A binder for this beta-lactamase from Campylobacter faces a problem of mixed chemistry. The site is mostly helical, with aromatic and aliphatic side chains lying among lysines and glutamates. Covering a nonpolar group releases ordered water, but covering a charge costs energy unless a partner is provided.

Target sequence: MRKIWILVAAVALANAAIDEVRLNACINKGDAASCEKTLAALEKSCSSGDALACYFSAEFYAKGLTGYKDGAKAFAIYKDACAAGSAESCYEESVFYLKGDIAPQSFELSGERLKKACELGSKRACDILELAK

Starting design, an 84-residue minibinder: MSYEEALKRISRATKEAGKRGDPELLGLLHAVVQLIAKKRGFSENAKRLLRAINSLFLVAEGVLPEKVAEEGIKELEEIVRELS

This is the structural model for those sequences.
């Protein structure tokens, strides 16, 4: 739920056509229809090249906010969004390489994606890497 | 920062993550050690640290029993002591 509050602020800043009332109904009331419409808007913005909207649409699939989790689809979107410059998508891609359920486990690929996440501006990625600086 | 200081800092962070049972952070710390060891060389202490992180990661994932975490934490304390 904490990440979803971050979603609300970031979506407003990402200039996505997201209805704040609908988003509130999805996040705070668990309204599945509102979550489905929010995801559809995020996917439309993602298709238009908004890497942050891609990141948030992947979060919907990863967390099952419409009632259905789809880790494979989330991973595919995170990979593409990372390649397109989404720092937080690079972070999430790095986490997928840790688990070994969707992507084969690879600490080497995880580390490379974590480094890229920091280079693109992910504070949480940089904080972890700071231990080695 | 020296390689040994980085390994010491990561060993301390690993101990805290291991006590919490935080598999995401443990996995990312393992990835960070891999990054620096790839550049600086896989020293004996880097290998010890990687083994301890992996053990704690598997305990946090529910694959290994908690007794293994106690052993991993003691190894991390020894690494920190030897690098101090």
């Amino acid at each position: 739920m904490r990440k979803i509050w971050i979603l609300v602020a970031a979506v407003a800043l990402a200039n996505a056509a997201i209805d704040e009332v609908r988003l509130n109904a999805c996040i705070n009331k668990g309204d599945a229809a509102s979550c489905e419409k929010t995801l559809a808007a995020l996917e439309k913005s993602c298709s238009s090249g908004d890497a942050l909207a891609c990141y948030f649409s992947a979060e919907f699939y990863a967390k099952g906010l419409t009632g259905y989790k789809d880790g494979a689809k989330a991973f595919a979107i995170y990979k593409d969004a990372c390649a397109a410059g989404s720092a937080e998508s690079c972070y999430e891609e790095s986490v997928f390489y840790l688990k070994g359920d969707i992507a084969p486990q690879s600490f080497e690929l995880s580390g490379e994606r974590l480094k890229k996440a920091c280079e693109l501006g992910s504070k949480r990625a940089c904080d972890i890497l700071e231990l080695a600086k | 920062m020296s390689y040994e200081e980085a390994l010491k800092r990561i060993s301390r962070a690993t101990k805290e993550a291991g006590k919490r049972g935080d598999p995401e952070l443990l996995g990312l710390l393992h990835a960070v050690v891999q990054l620096i060891a790839k550049k600086r060389g896989f020293s004996e202490n880097a290998k010890r640290l990687l083994r301890a992180i992996n053990s704690l990661f598997l305990v946090a994932e529910g694959v290994l029993p908690e007794k293994v975490a106690e052993e991993g934490i003691k190894e991390l304390e020894e690494i920190v002591r030897e690098l101090s």

The starting design meets the site mainly through helix 2, which runs past the target's Y91, L98, F107 and I128, while helix 1 lies against the target's L131 and A132. All structures and effects on binding described here come from computation, not from laboratory measurement. Each step mutates the best design so far and is compared with it.

## Step 1: Position 64

If the binder undergoes a mutation from L to E at position 64, its complex with the target is predicted to form less readily. Neither side chain at this loop position makes steady contact with the target. Elsewhere, the binder's E24 loses its hydrogen bond to the target's Y91 and sits near the like-charged E92. That may account for the loss, though how the mutation causes it is unclear. L64 stays.

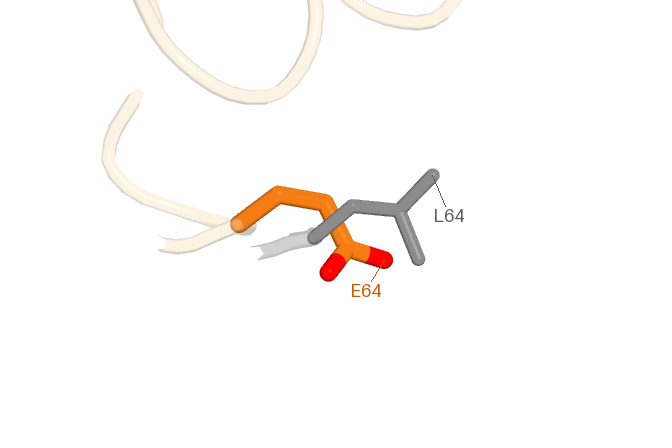
L to E at position 64, with no target residue near enough to draw; close-ups show the old side chain in gray, the new in orange and target residues in blue. These views use one predicted model apiece and draw its polar contacts as dashes; only those that persist from model to model count as bonds in the text.

## Step 2: Position 30

The predicted consequence of H to M at position 30 is weakened binding. Both side chains pack from helix 2 against the target's F107, so the contacts alone do not explain the difference. A flat, rigid ring may suit this aromatic partner better than a flexible chain does. The histidine is kept.

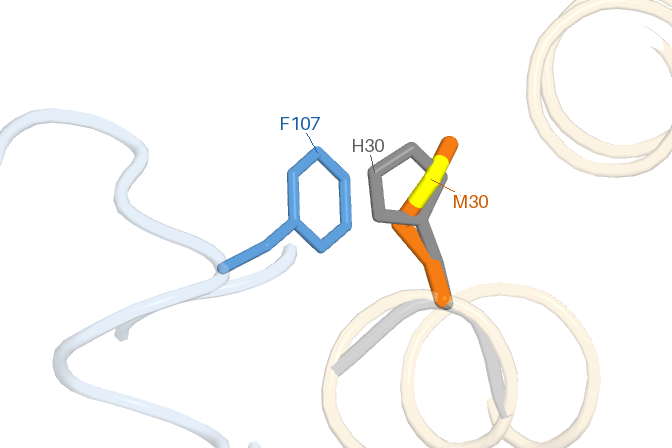
H to M at position 30, beside the target's F107.

## Step 3: Position 57

With F to I at position 57 in place, predicted binding falls sharply. The binder's F57, on helix 3, only grazes the target's L98 and Q105, and the mutant cannot be placed reliably on the target. Isoleucine is shorter and branches near the backbone, so it may fail to fill the ring's space, either at the interface or within the binder. The mutation is dropped.

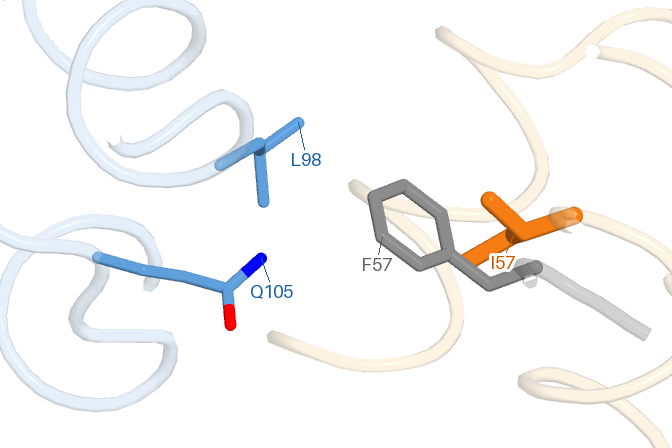
F to I at position 57, with the target's L98 and Q105.

## Step 4: Position 8

For K to E at position 8, the computed result is that binding improves. This helix 1 position has no steady target contact before or after, so no new interaction explains the gain. Reversing the charge might ease repulsion from nearby basic residues of the binder, such as R12. E8 is carried forward.

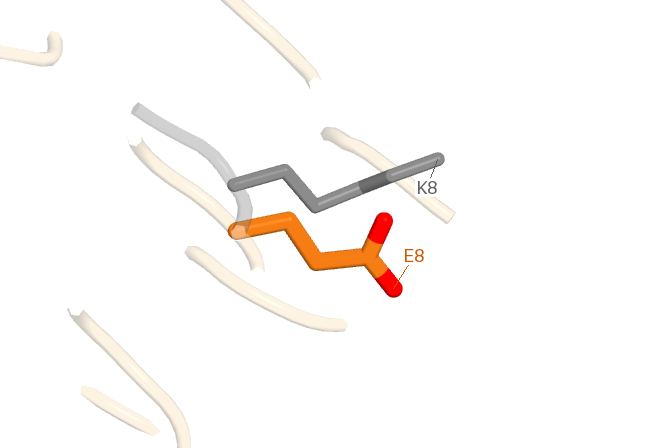
K to E at position 8, with no target residue close enough to show.

## Step 5: Position 1

Relative to the best design so far, M to Q at position 1 makes the modelled interaction stronger. The methionine packs against the target's A132 and K133, whereas the glutamine finds no lasting contact. However, the binder's R9 gains a hydrogen bond to the backbone of the target's L131, and the binder's I10 now packs on that leucine. A more polar terminus may let helix 1 settle into a better position. Q1 is adopted.

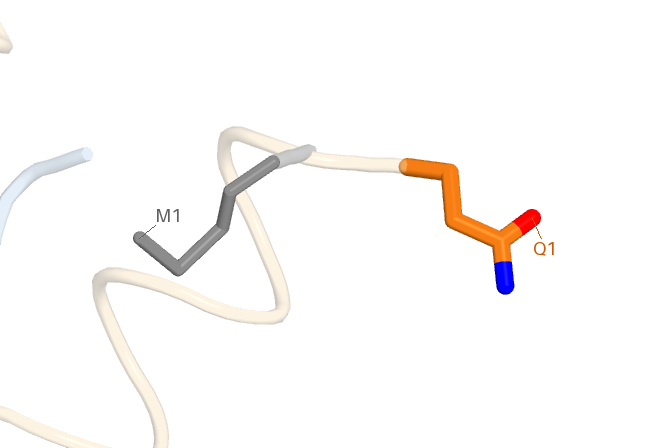
M to Q at position 1, with the old binder laid onto the new pose and no target residue near enough to draw.

## Step 6: Position 36

If I is changed to W at position 36, the complex is expected to form far less readily. Both residues pack from helix 2 on the target's A132, but the surroundings rearrange. The binder's R9 and I10 shift their packing from the target's L131 to K133 and A132, respectively, and the binder's A31 loses the target's F107. A salt bridge gained between the binder's K38 and the target's E112 does not make up the loss. The bulky indole probably pushes the binder out of register, and I36 remains.

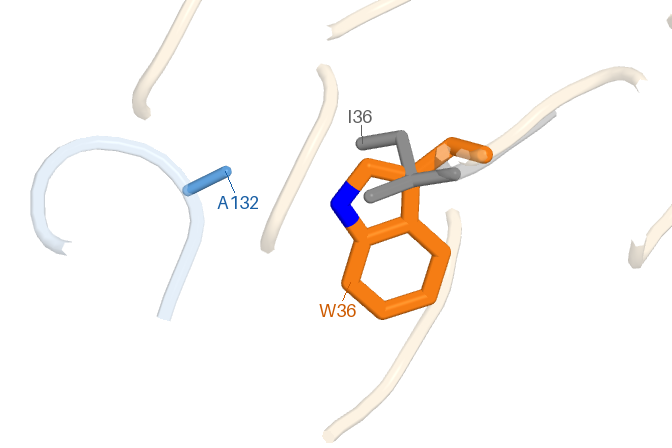
I to W at position 36, next to the target's A132.

## Step 7: Position 6

The computed consequence of A to K at position 6 is greatly weakened binding. The lysine keeps the alanine's packing on the target's A132 and adds a hydrogen bond to its backbone, while the binder's A13 gains contact with the target's L131. These additions do not explain the outcome. Perhaps confining a long, charged side chain between helix 1 and the target costs more than the hydrogen bond repays. The alanine stays.

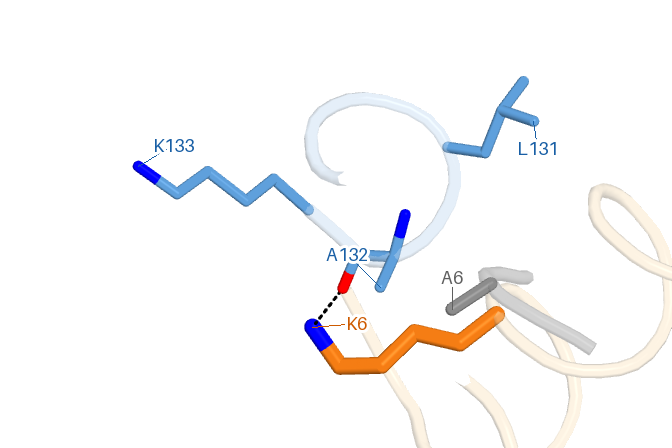
A to K at position 6, with the target's L131, A132 and K133.

## Step 8: Position 28

With L to N at position 28, modelled binding drops steeply. The leucine reaches from helix 2 into a nonpolar cluster of the target's Y91, L98, L114 and I128. Asparagine hydrogen-bonds to Y91 and still meets I128, but gives up L98 and L114. Elsewhere, the binder's E24 gains packing on the target's Y91, and the binder's A31 loses the target's F107. A short amide seems a poor substitute for hydrocarbon in this greasy spot, so L28 is retained.

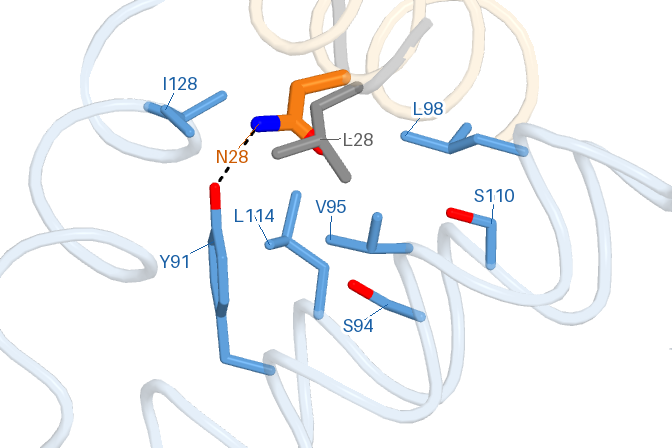
L to N at position 28, among the target's Y91, S94, V95, L98, S110, L114 and I128.

## Step 9: Position 32

Turning to V to L at position 32, the prediction is that binding worsens greatly. The valine, on helix 2, lightly touches the target's L114, I128, L129 and A132. That might look like a gap to fill, yet the leucine mutant has no dependable binding pose. The space probably has little room for a longer side chain, and the valine is kept.

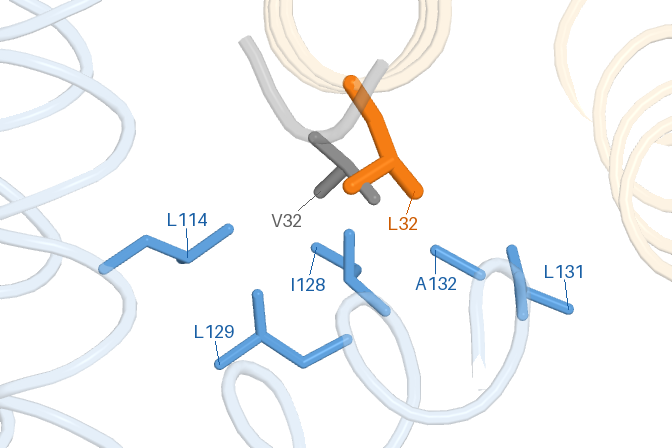
V to L at position 32, facing the target's L114, I128, L129, L131 and A132.

## Step 10: Position 35

Compared with the best design so far, L to F at position 35 makes the predicted interaction much weaker. The leucine packs from helix 2 onto the target's G111, and with phenylalanine the complex is too uncertain to interpret. Glycine leaves a shallow hollow on a helix, which may accept a leucine but not a broad, rigid ring. L35 stays.

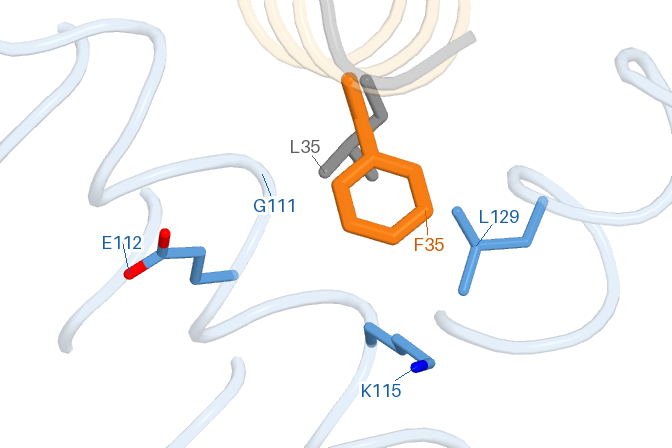
L to F at position 35, with the target's G111, E112, K115 and L129.

## Step 11: Positions 9 and 32

If the binder takes both R to K at position 9 and V to R at position 32, the complex is predicted to form far less readily. No reliable pose emerges. The binder's R9 packs on the target's L131 and hydrogen-bonds to the backbone of L131 and K133, an arrangement lysine may struggle to reproduce. Arginine at position 32 brings both length and charge to a nonpolar space where even leucine fares badly. Either mutation could be responsible, and both are discarded.

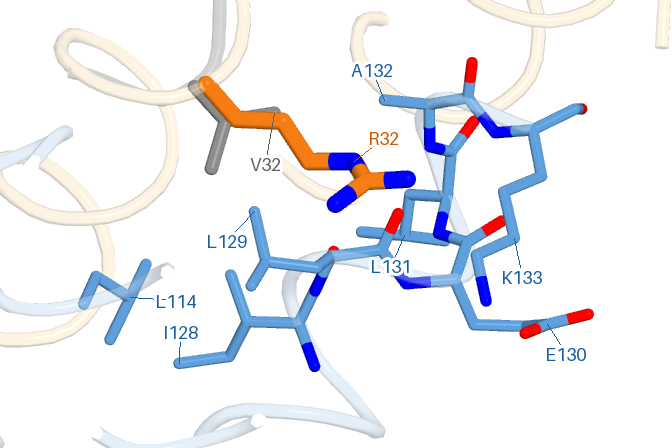
V to R at position 32, with the variant laid onto the earlier design's pose, near the target's L114 and I128 through K133.

## Step 12: Positions 24 and 36

The expected consequence of E to G at position 24 together with I to L at position 36 is much weaker binding. The binder's E24 hydrogen-bonds to the target's Y91 and packs on V95, while the binder's I36 rests on the target's A132. The mutant's placement is uncertain. Glycine removes the side chain and may loosen helix 2, and leucine alters the shape presented to the target. Their effects cannot be separated, and neither is kept.

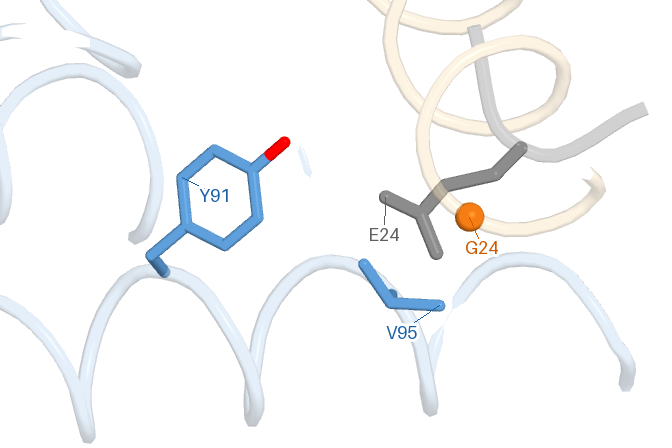
E to G at position 24, with the target's Y91 and V95.

## Step 13: Position 13

Once A to L at position 13 is in place, computed binding falls a long way. The alanine on helix 1 just brushes the target's L131, and the mutant yields no trustworthy pose. As at position 32, a light contact need not mean spare room, and the larger side chain may crowd its neighbours. A13 remains.

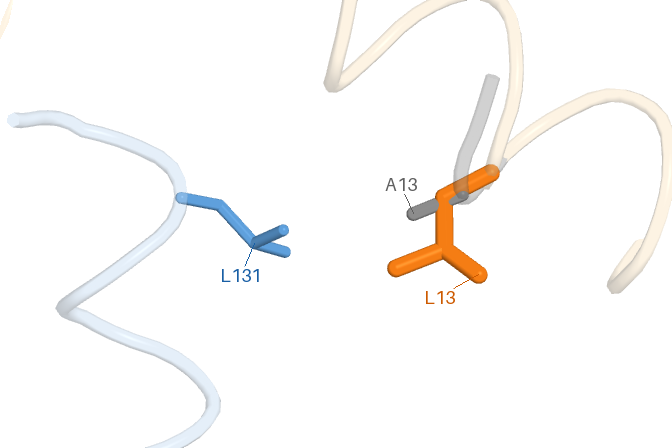
A to L at position 13, beside the target's L131.

## Step 14: Positions 28 and 29

For L to I at position 28 combined with L to F at position 29, binding is predicted to worsen greatly. The binder's L28 fills the nonpolar cluster described in step 8, and its L29 skims the target's I128 and L131. The mutant has no well-defined position on the target. Both replacements are hydrophobic, so shape is the likelier problem, whether from the shifted branch or the added ring. Both leucines stay.

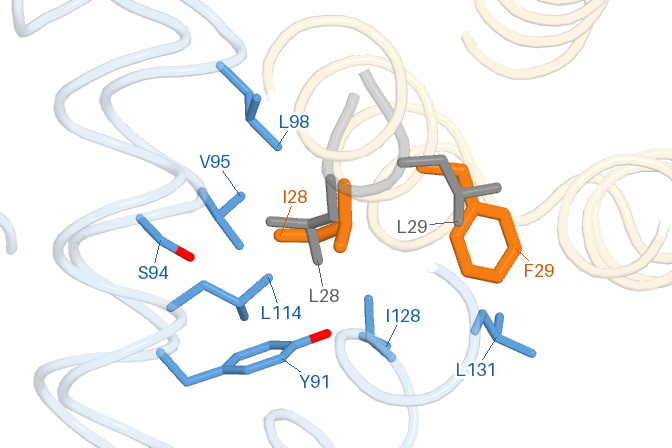
L to I at position 28 and L to F at position 29, with the target's Y91, S94, V95, L98, L114, I128 and L131.

## Step 15: Positions 9 and 30

Against the best design so far, R to K at position 9 with H to S at position 30 makes the modelled interaction far weaker. The resulting pose is unreliable. Lysine may again disturb the hydrogen bonds to the target's backbone, and serine has little surface to lay against the target's F107. Because the lysine is never tried alone, its share of the loss is unknown. The pair is dropped.

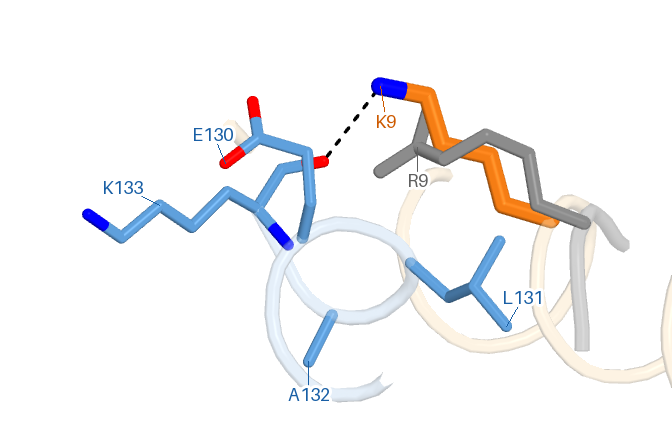
R to K at position 9, with the target's E130, L131, A132 and K133.

## Step 16: Position 11

If S is changed to A at position 11, the complex is expected to form more readily. Neither residue makes steady contact with the target, so the interface offers no direct explanation. Alanine favors helices more than serine does and may steady helix 1, which carries the binder's R9 and I10. A11 is carried forward.

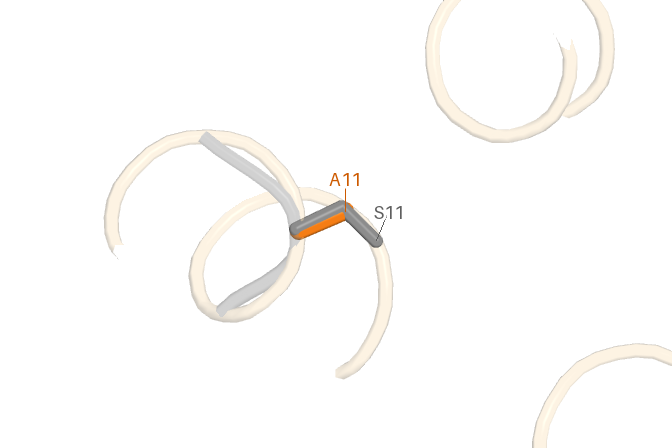
S to A at position 11, with no target residue close enough to draw.

## Step 17: Positions 23 and 43

The predicted consequence of P to A at position 23 together with S to T at position 43 is strengthened binding. Position 23 lies in helix 2 and position 43 in a loop, and neither holds a target contact before or after. Elsewhere, the binder's L28 gains packing on the target's V95, and the binder's E61 forms a salt bridge with the target's K99. A subtle reseating of the helices is plausible, but neither mutation can be credited alone. Both are kept.

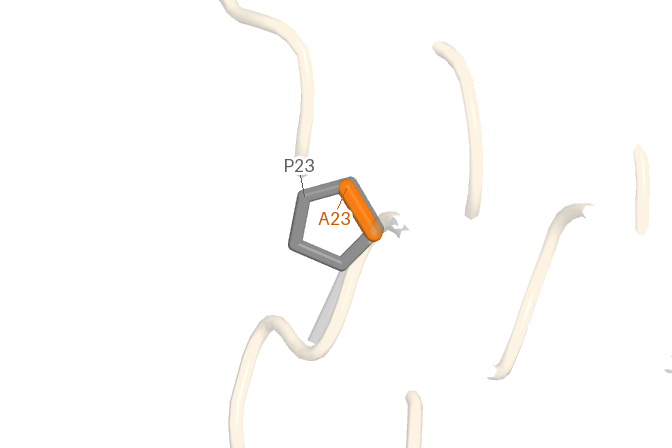
P to A at position 23, with no target residue near enough to show.

## What this target wants

The best design overall carries M to Q at position 1, K to E at position 8, S to A at position 11, P to A at position 23 and S to T at position 43. It is predicted to bind far better than the starting design, with a confidently modelled interface in which the binder's Q1 now rests on the target's K133.

Final design: QSYEEALERIARATKEAGKRGDAELLGLLHAVVQLIAKKRGFTENAKRLLRAINSLFLVAEGVLPEKVAEEGIKELEEIVRELS

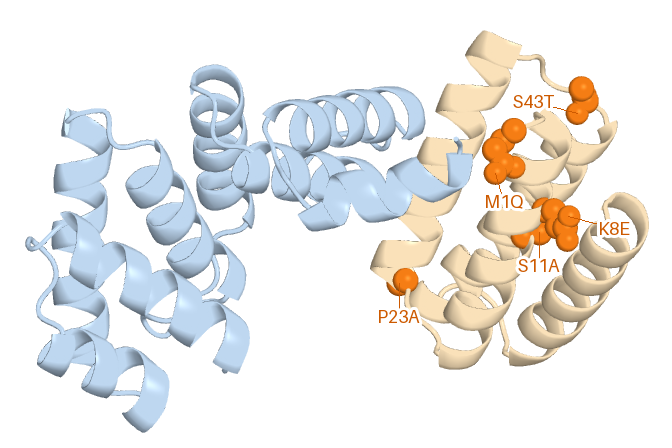
The final complex, with the target in pale blue, the binder in pale orange and the side chains that differ from the start as orange spheres.

The predictions favor a closely fitted, nonpolar face on helix 2. The binder's L28 covers the target's Y91, V95, L98 and I128, with the binder's L25 also meeting I128. Medium-sized aliphatic residues suit positions 35 and 36, against the target's K115 and A132. Small residues appear best at positions 6, 13 and 32, and the binder's A31 fits against the target's F107 and S110. Rings are preferred at position 30, against the target's F107, and at position 57, against its L98.

Polar contacts surround this core. The binder's E24 hydrogen-bonds to the target's Y91, and its K38 and E61 pair with the target's E108 and K99. The binder's R9 holds the backbone of the target's L131 and K133, with the binder's I10 packing alongside. No step tests these residues individually.

The predictions argue against adding bulk to this face, or putting polar groups in its nonpolar spaces, even when a hydrogen bond results. They favor preserving the core while adjusting terminal and non-contacting positions, although position 64 shows that those, too, can cost predicted affinity.